Side-chain changes in a nanobody designed against a cellobiose PTS IIB protein

The target is the cellobiose-specific IIB component of a PTS system from Thermoactinomycetaceae: MSKPIRLLILCSMGMTSGILCKKVTDAAVHRRIQLVAEASGVAHFRFKAKEADAVLLEPQVRHLIKELGPIAIQHHIPLEPIDPVAFATMNGEKVLNQVLSMLRRHAAEQWDS

The starting nanobody, numbered sequentially along its chain, was: QVQLVESGGGLVQAGGSLRLSCAASESISSFSAVGWFRQAPGPEREFVATINWRIDGIYYRNSVKGRFTISRDNAKNTVYLQMNNMKPEDTAVYYCAAGNKFRLGRPEYYDYWGQGTQVTVSS

All structures and effects described here were computed, not measured, and may not reflect real binding.

The first variant, F102M/L104I, changed the binder's CDR3 and had a higher predicted affinity than the starting design. F102 had rested against target I5, D53 and L103, whereas methionine kept only D53. The binder's L104 had merely grazed target A107 and W111, and isoleucine settled against both. Elsewhere, binder R54 gained a salt bridge to target D53, and binder S29 and D56 gained backbone hydrogen bonds to target S2 and R104, respectively, although binder R103 eased away from target H76. Neither change could be credited alone, and the pair became the parent, the design that subsequent variants were built on and compared with.

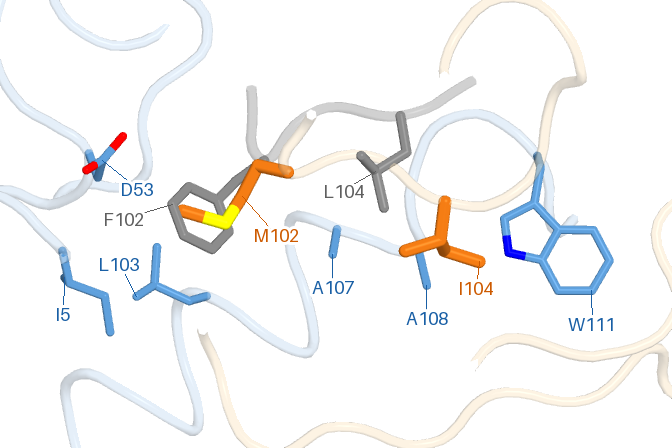
F102M/L104I, with old side chains in gray, new ones in orange, and target residues including I5, D53, L103, A107 and W111 in blue. Throughout, dashed lines are the polar contacts of just the one model drawn; some don't hold up in repeat predictions, and the text doesn't count them.

With M102G, predicted affinity fell far below the parent's. Methionine had lain against target D53, and without that side chain the model could no longer place the binder reliably. Glycine leaves a gap and loosens the backbone, either of which could have unsettled CDR3.

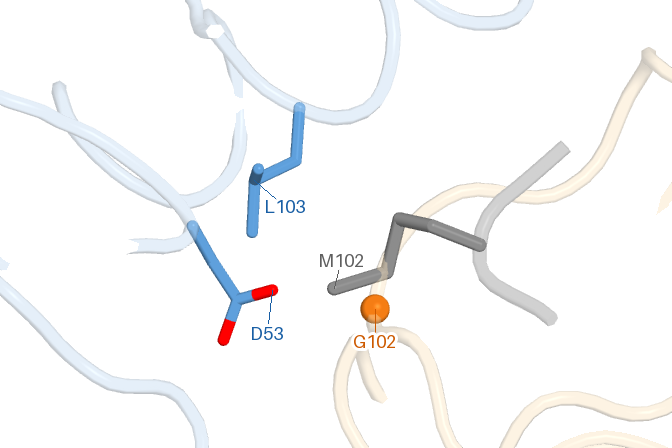
M102G beside target D53 and L103.

For I104A, the model indicated impaired binding. The binder's isoleucine had nestled against target A107 and W111, which alanine's methyl group hardly reached, so the loss of nonpolar contact was a likely cause. Binder Y59 picked up contact with target A107 but lost its hydrogen bond to the backbone of target R104, and the bond between binder S29 and target S2 also went.

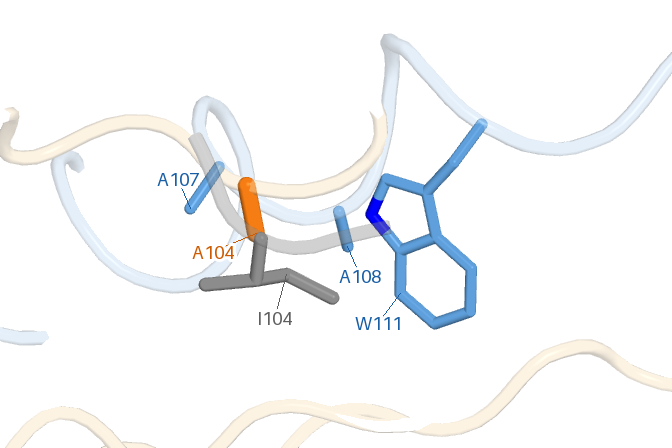
I104A with target A107, A108 and W111.

When Y59F was introduced in CDR2, the predicted result was a large improvement in binding. Tyrosine had hydrogen bonded to the backbone of target R104 and touched A108. Phenylalanine gave up that bond and lay more broadly along the target helix, against R104, A107 and A108. Binder D56 also gained a salt bridge to target R31, while binder I104 lost contact with target W111. A hydroxyl is costly to remove from water, and this alanine-rich surface apparently suited a plain aromatic ring better. Y59F was carried into the parent.

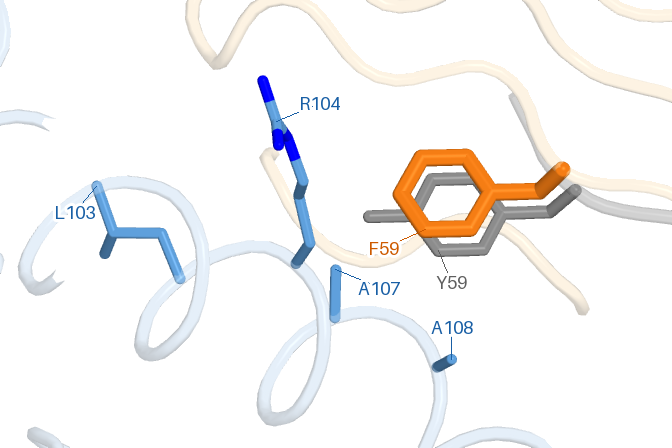
Y59F with target L103, R104, A107 and A108.

With I104V applied, binding was expected to stay about the same. In the new parent, the binder's isoleucine touched target A107 and A108. Valine kept the A107 contact and made a backbone-to-backbone hydrogen bond with that residue. Both side chains are nonpolar and branch at the beta carbon, which may explain why one could stand in for the other. The parent kept isoleucine.

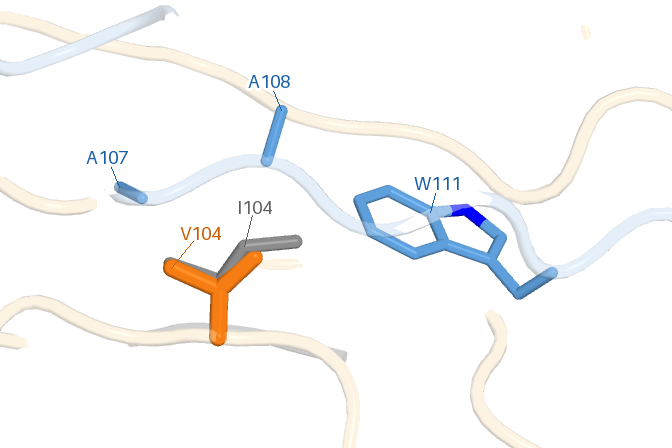
I104V near target A107, A108 and W111.

The I104S variant's predicted affinity was far lower than the parent's. Serine hydrogen bonded to the backbone of target A107 through both its own backbone and its hydroxyl, but lost isoleucine's packing against A107 and A108. Valine had made the same backbone bond without a penalty, so the difference probably lay in putting a small polar group where a hydrophobic one had been.

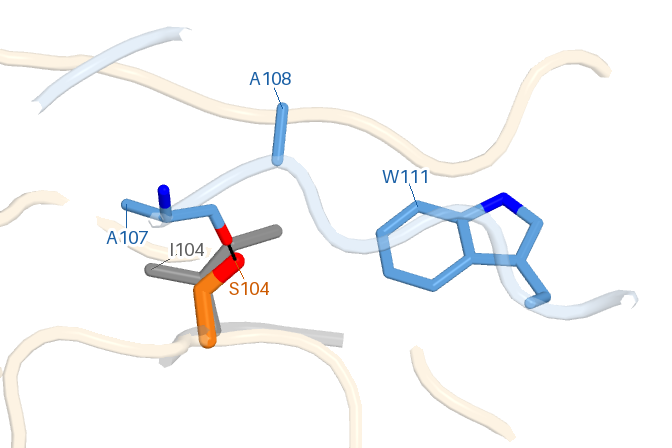
I104S alongside target A107, A108 and W111.

Following I55M/R103H, modelled affinity dropped sharply. In CDR2, I55 had sat against target L103 and R104, with its backbone hydrogen bonded to R104. In CDR3, R103 had only brushed target H76, A107 and Q110. The variant had no dependable predicted placement. Trading a compact, branched side chain for flexible methionine may have disturbed the closer of these contacts, but the histidine could also have been responsible.

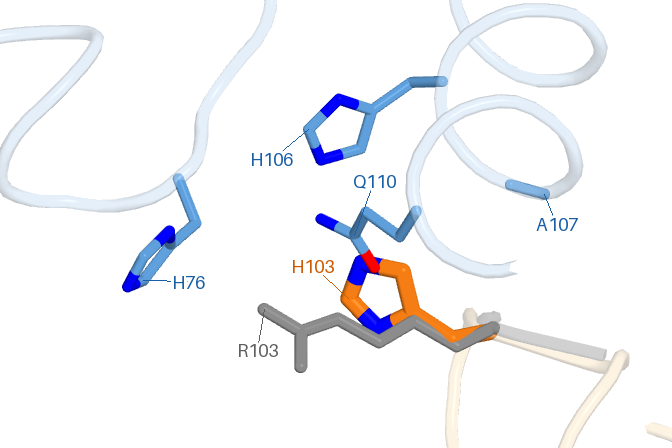
R103H, with the variant laid onto the parent's pose, near target H76, H106, A107 and Q110.

The prediction for G105F was weaker binding. This CDR3 glycine had made no consistent contact with the target, and phenylalanine reached target A108 and Q110. The added contact did not explain the decline, though the ring may have been awkward for the loop to accommodate.

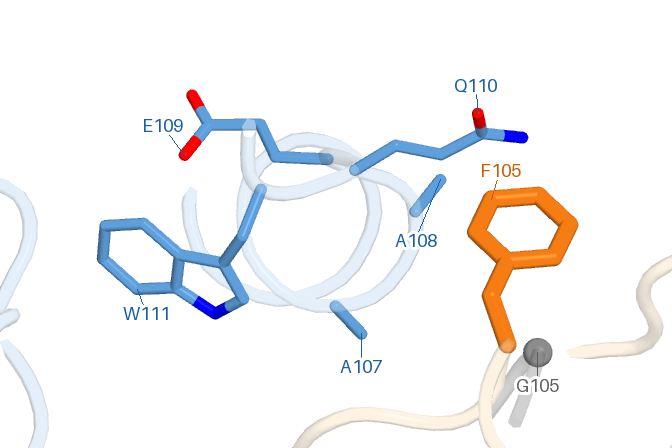
G105F beside the target stretch from A107 to W111.

Introducing S30V/R103T brought a large predicted loss of binding. In CDR1, S30 had skimmed target M1, and valine did little more, grazing M1 and S2. Threonine at binder position 103 rested against target Q110, replacing arginine's light contacts with H76, A107 and Q110, and binder I104 regained target W111. These contacts gave no clear reason for the loss, and either change could have caused it.

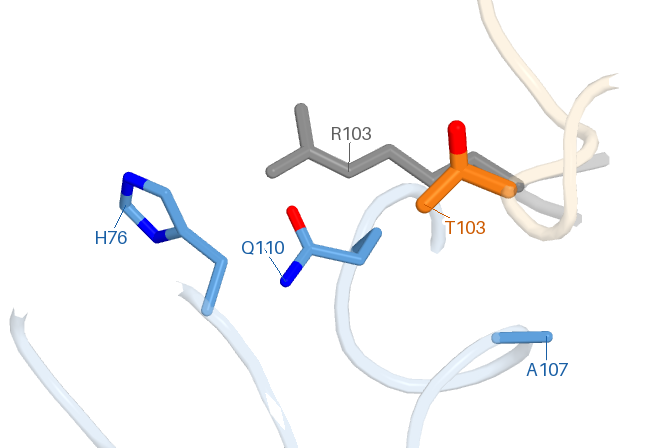
R103T with target H76, A107 and Q110.

Once S29G/I55V was applied, the binder was expected to hold the target much more weakly. Glycine preserved binder S29's backbone hydrogen bond to target S2. Valine preserved binder I55's contacts with target L103 and R104, including the backbone bond. With the same partners on both sides, the cause was unclear. A more flexible CDR1 or a less completely filled hydrophobic patch were both possible.

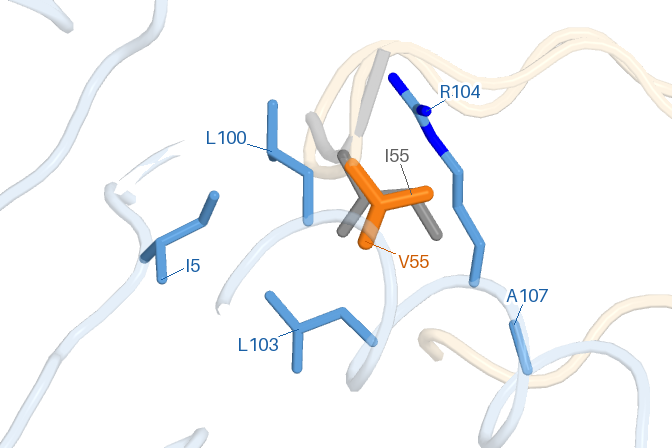
I55V among target I5, L100, L103, R104 and A107.

Compared with the parent, the R54Y variant had a much lower predicted affinity. This CDR2 arginine had leaned on target K3, hydrogen bonded to the backbone of K3 and P4, and formed a salt bridge with D53. With tyrosine, the model found no convincing way to seat the binder. Arginine's charged tip can donate hydrogen bonds in several directions while pairing with a carboxylate, a role that a neutral phenol presumably could not fill.

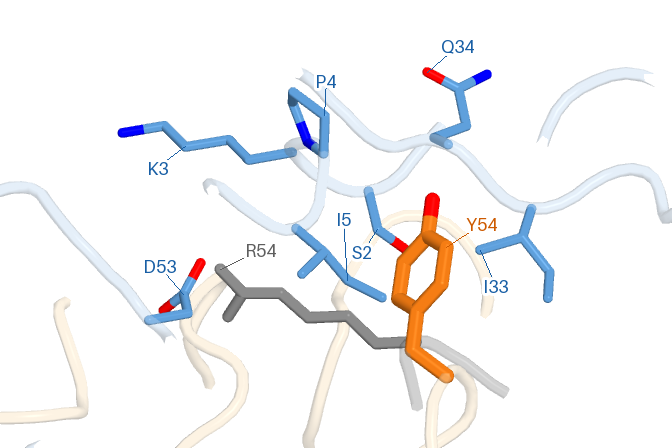
R54Y near target S2, K3, P4, I5 and D53.

After G105P, computed affinity decreased relative to the parent. Proline touched target Q110, where the binder's glycine had had no lasting partner. As with phenylalanine, a new contact brought no benefit. Proline restricts the backbone and removes its amide hydrogen, which may have suited this part of CDR3 poorly.

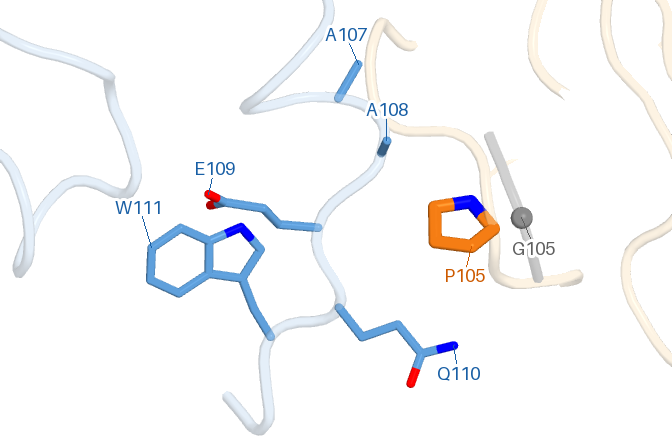
G105P next to target A107, A108, E109, Q110 and W111.

For F31L in CDR1, the model pointed to much better binding. Both phenylalanine and leucine made only glancing contact with target S2, so direct contacts did not account for the gain. The smaller side chain may have helped the binder's own loops settle into a favorable shape. F31L joined F102M, L104I and Y59F in the parent.

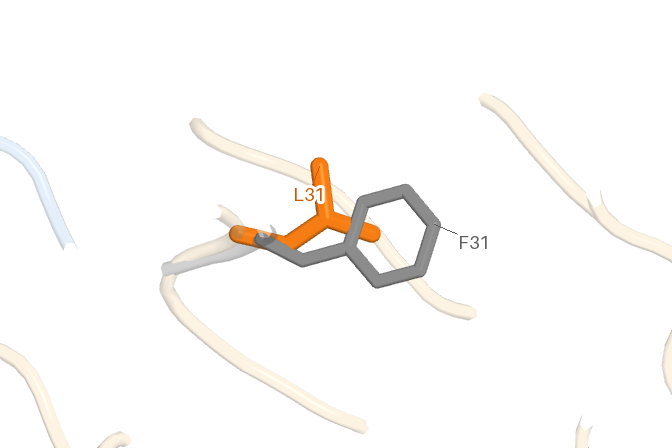
F31L, with no target residue close enough to be drawn.

With R54M/R103W introduced, binding was predicted to be severely impaired. In the updated parent, binder R54 lay against target S2 and K3 and kept its backbone hydrogen bonds and D53 salt bridge, despite the nearby positive charge of K3. Binder R103 rested on target Q110. The variant's position on the target was too uncertain to assign contacts. Methionine cannot replace arginine's polar bonds, which fitted the R54Y result, though the tryptophan may have contributed.

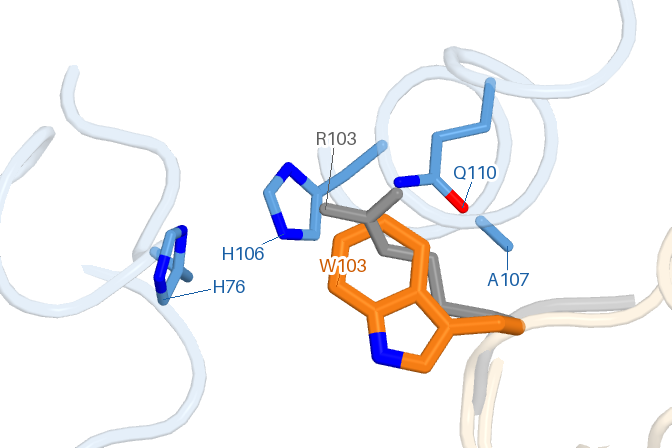
R103W, with the variant superposed on the parent's pose, near target H76, H106, A107 and Q110.

Applying M102F/I104A was expected to weaken binding greatly. The binder's methionine had touched target D53 and L103, and phenylalanine shifted to I5 and D53. Alanine kept the backbone bond to target A107 but swapped isoleucine's packing there for contact with W111. Binder F59 also reached target W111, and binder R54 moved clear of the charge on target K3, evidently without compensating. I104A had already been unfavorable in an earlier parent, so it probably contributed, while the share due to phenylalanine remained unknown.

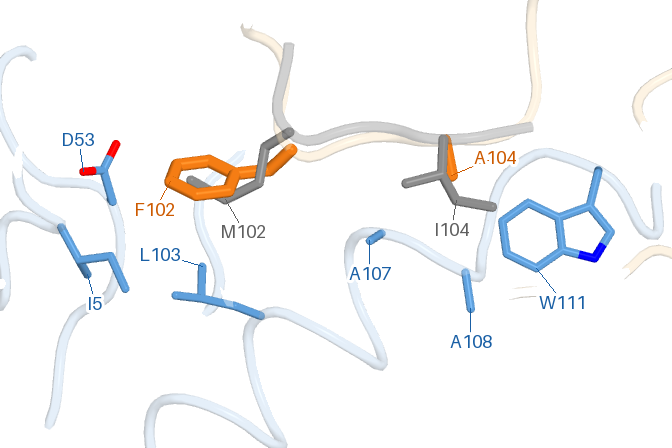
M102F/I104A with target I5, D53, L103, A107, A108 and W111.

The predicted affinity of the R54K/I104L variant was far below that of the parent. Lysine kept a hydrogen bond to the backbone of target K3 and lay against P4 and I5, but lost arginine's bond to P4 and its salt bridge with D53. Leucine touched target W111 instead of A107 and lacked isoleucine's backbone bond. Binder M102 also left target D53, while binder S30 and F59 gained target M1 and W111, respectively. Positive charge alone did not reproduce arginine's interactions, although the leucine could have shared the blame for the outcome.

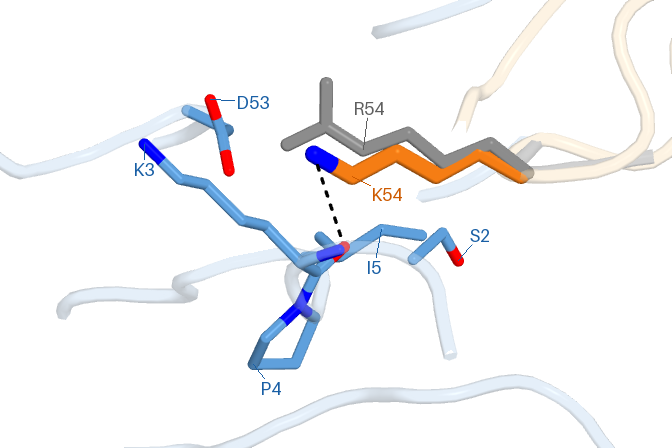
R54K beside target S2, K3, P4, I5 and D53.

Modelled affinity following R54T/R106E was greatly reduced. Threonine touched only target I5, giving up all of arginine's polar bonds. At binder position 106 in CDR3, arginine and glutamate alike just brushed target Q110. Binder D56 lost its salt bridges to target R31 and R104 and its backbone bond to R104, while binder N62 gained contact with target D112. The disruption across CDR2 suggested that threonine was the main problem, but the charge reversal was not tested alone.

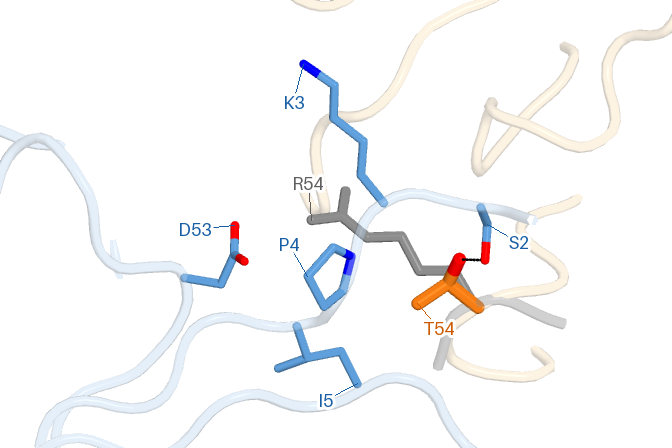
R54T with target S2, K3, P4, I5 and D53.

For G105I, the model indicated essentially unaltered binding. The binder's glycine had lightly touched target W111. Isoleucine reached target A108 and Q110, while F47 in the binder's framework lost contact with W111, so gain and loss may have cancelled. Phenylalanine had reached the same residues in an earlier parent and fared worse, suggesting that side-chain shape mattered more here than simply making contact. The parent kept glycine.

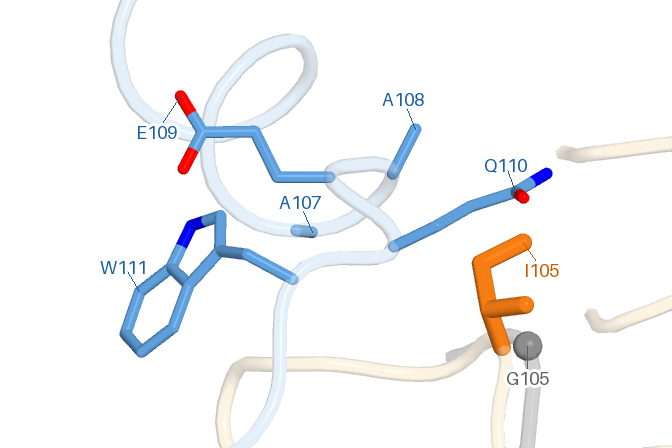
G105I along target A107, A108, E109, Q110 and W111.

The best design overall carried F31L/Y59F/F102M/L104I. It had a confidently modelled interface and far better predicted binding than the starting nanobody: QVQLVESGGGLVQAGGSLRLSCAASESISSLSAVGWFRQAPGPEREFVATINWRIDGIFYRNSVKGRFTISRDNAKNTVYLQMNNMKPEDTAVYYCAAGNKMRIGRPEYYDYWGQGTQVTVSS

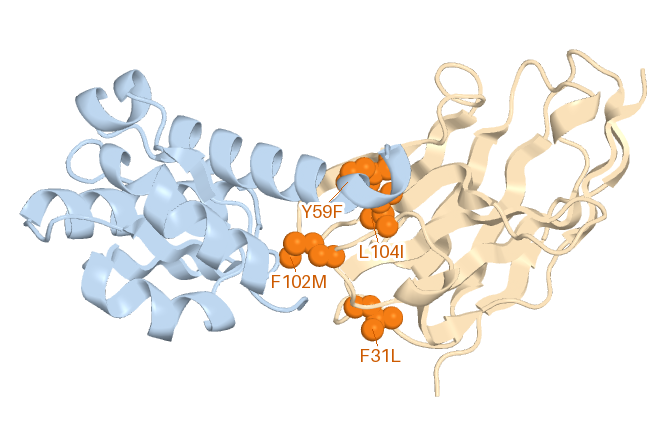
The final complex, with the target in pale blue, the binder in pale orange and the side chains that differ from the start as orange spheres.

Against this target, the predictions favored a binder that combined polar bonds near the target's N terminus with nonpolar contact along its C-terminal helix. On the polar side, they favored arginine at binder position 54, bonding to the backbone of target K3 and P4 and to the side chain of D53. Every variant that replaced it fared much worse, though only tyrosine was tested alone. Binder D56, paired with target R31 and R104, and the backbone bond from binder S29 to target S2 added to this network.

Along the helix, they favored binder I55 against target L103 and R104, phenylalanine over tyrosine at binder position 59, and isoleucine or valine at binder position 104 against target A107. Binder M102 covered target D53 and L103, and framework F47 met target W111. Leucine was preferred to phenylalanine at binder position 31, for reasons the contacts did not reveal.

The changes the predictions argued against were glycine at binder position 102, alanine or serine at 104, and phenylalanine or proline at 105, where glycine sufficed and isoleucine was tolerated. Binder I55 and R103 looked safest left alone, although both were only ever replaced alongside another change. Extra contact with target Q110 or W111 was not in itself a sign of better predicted binding.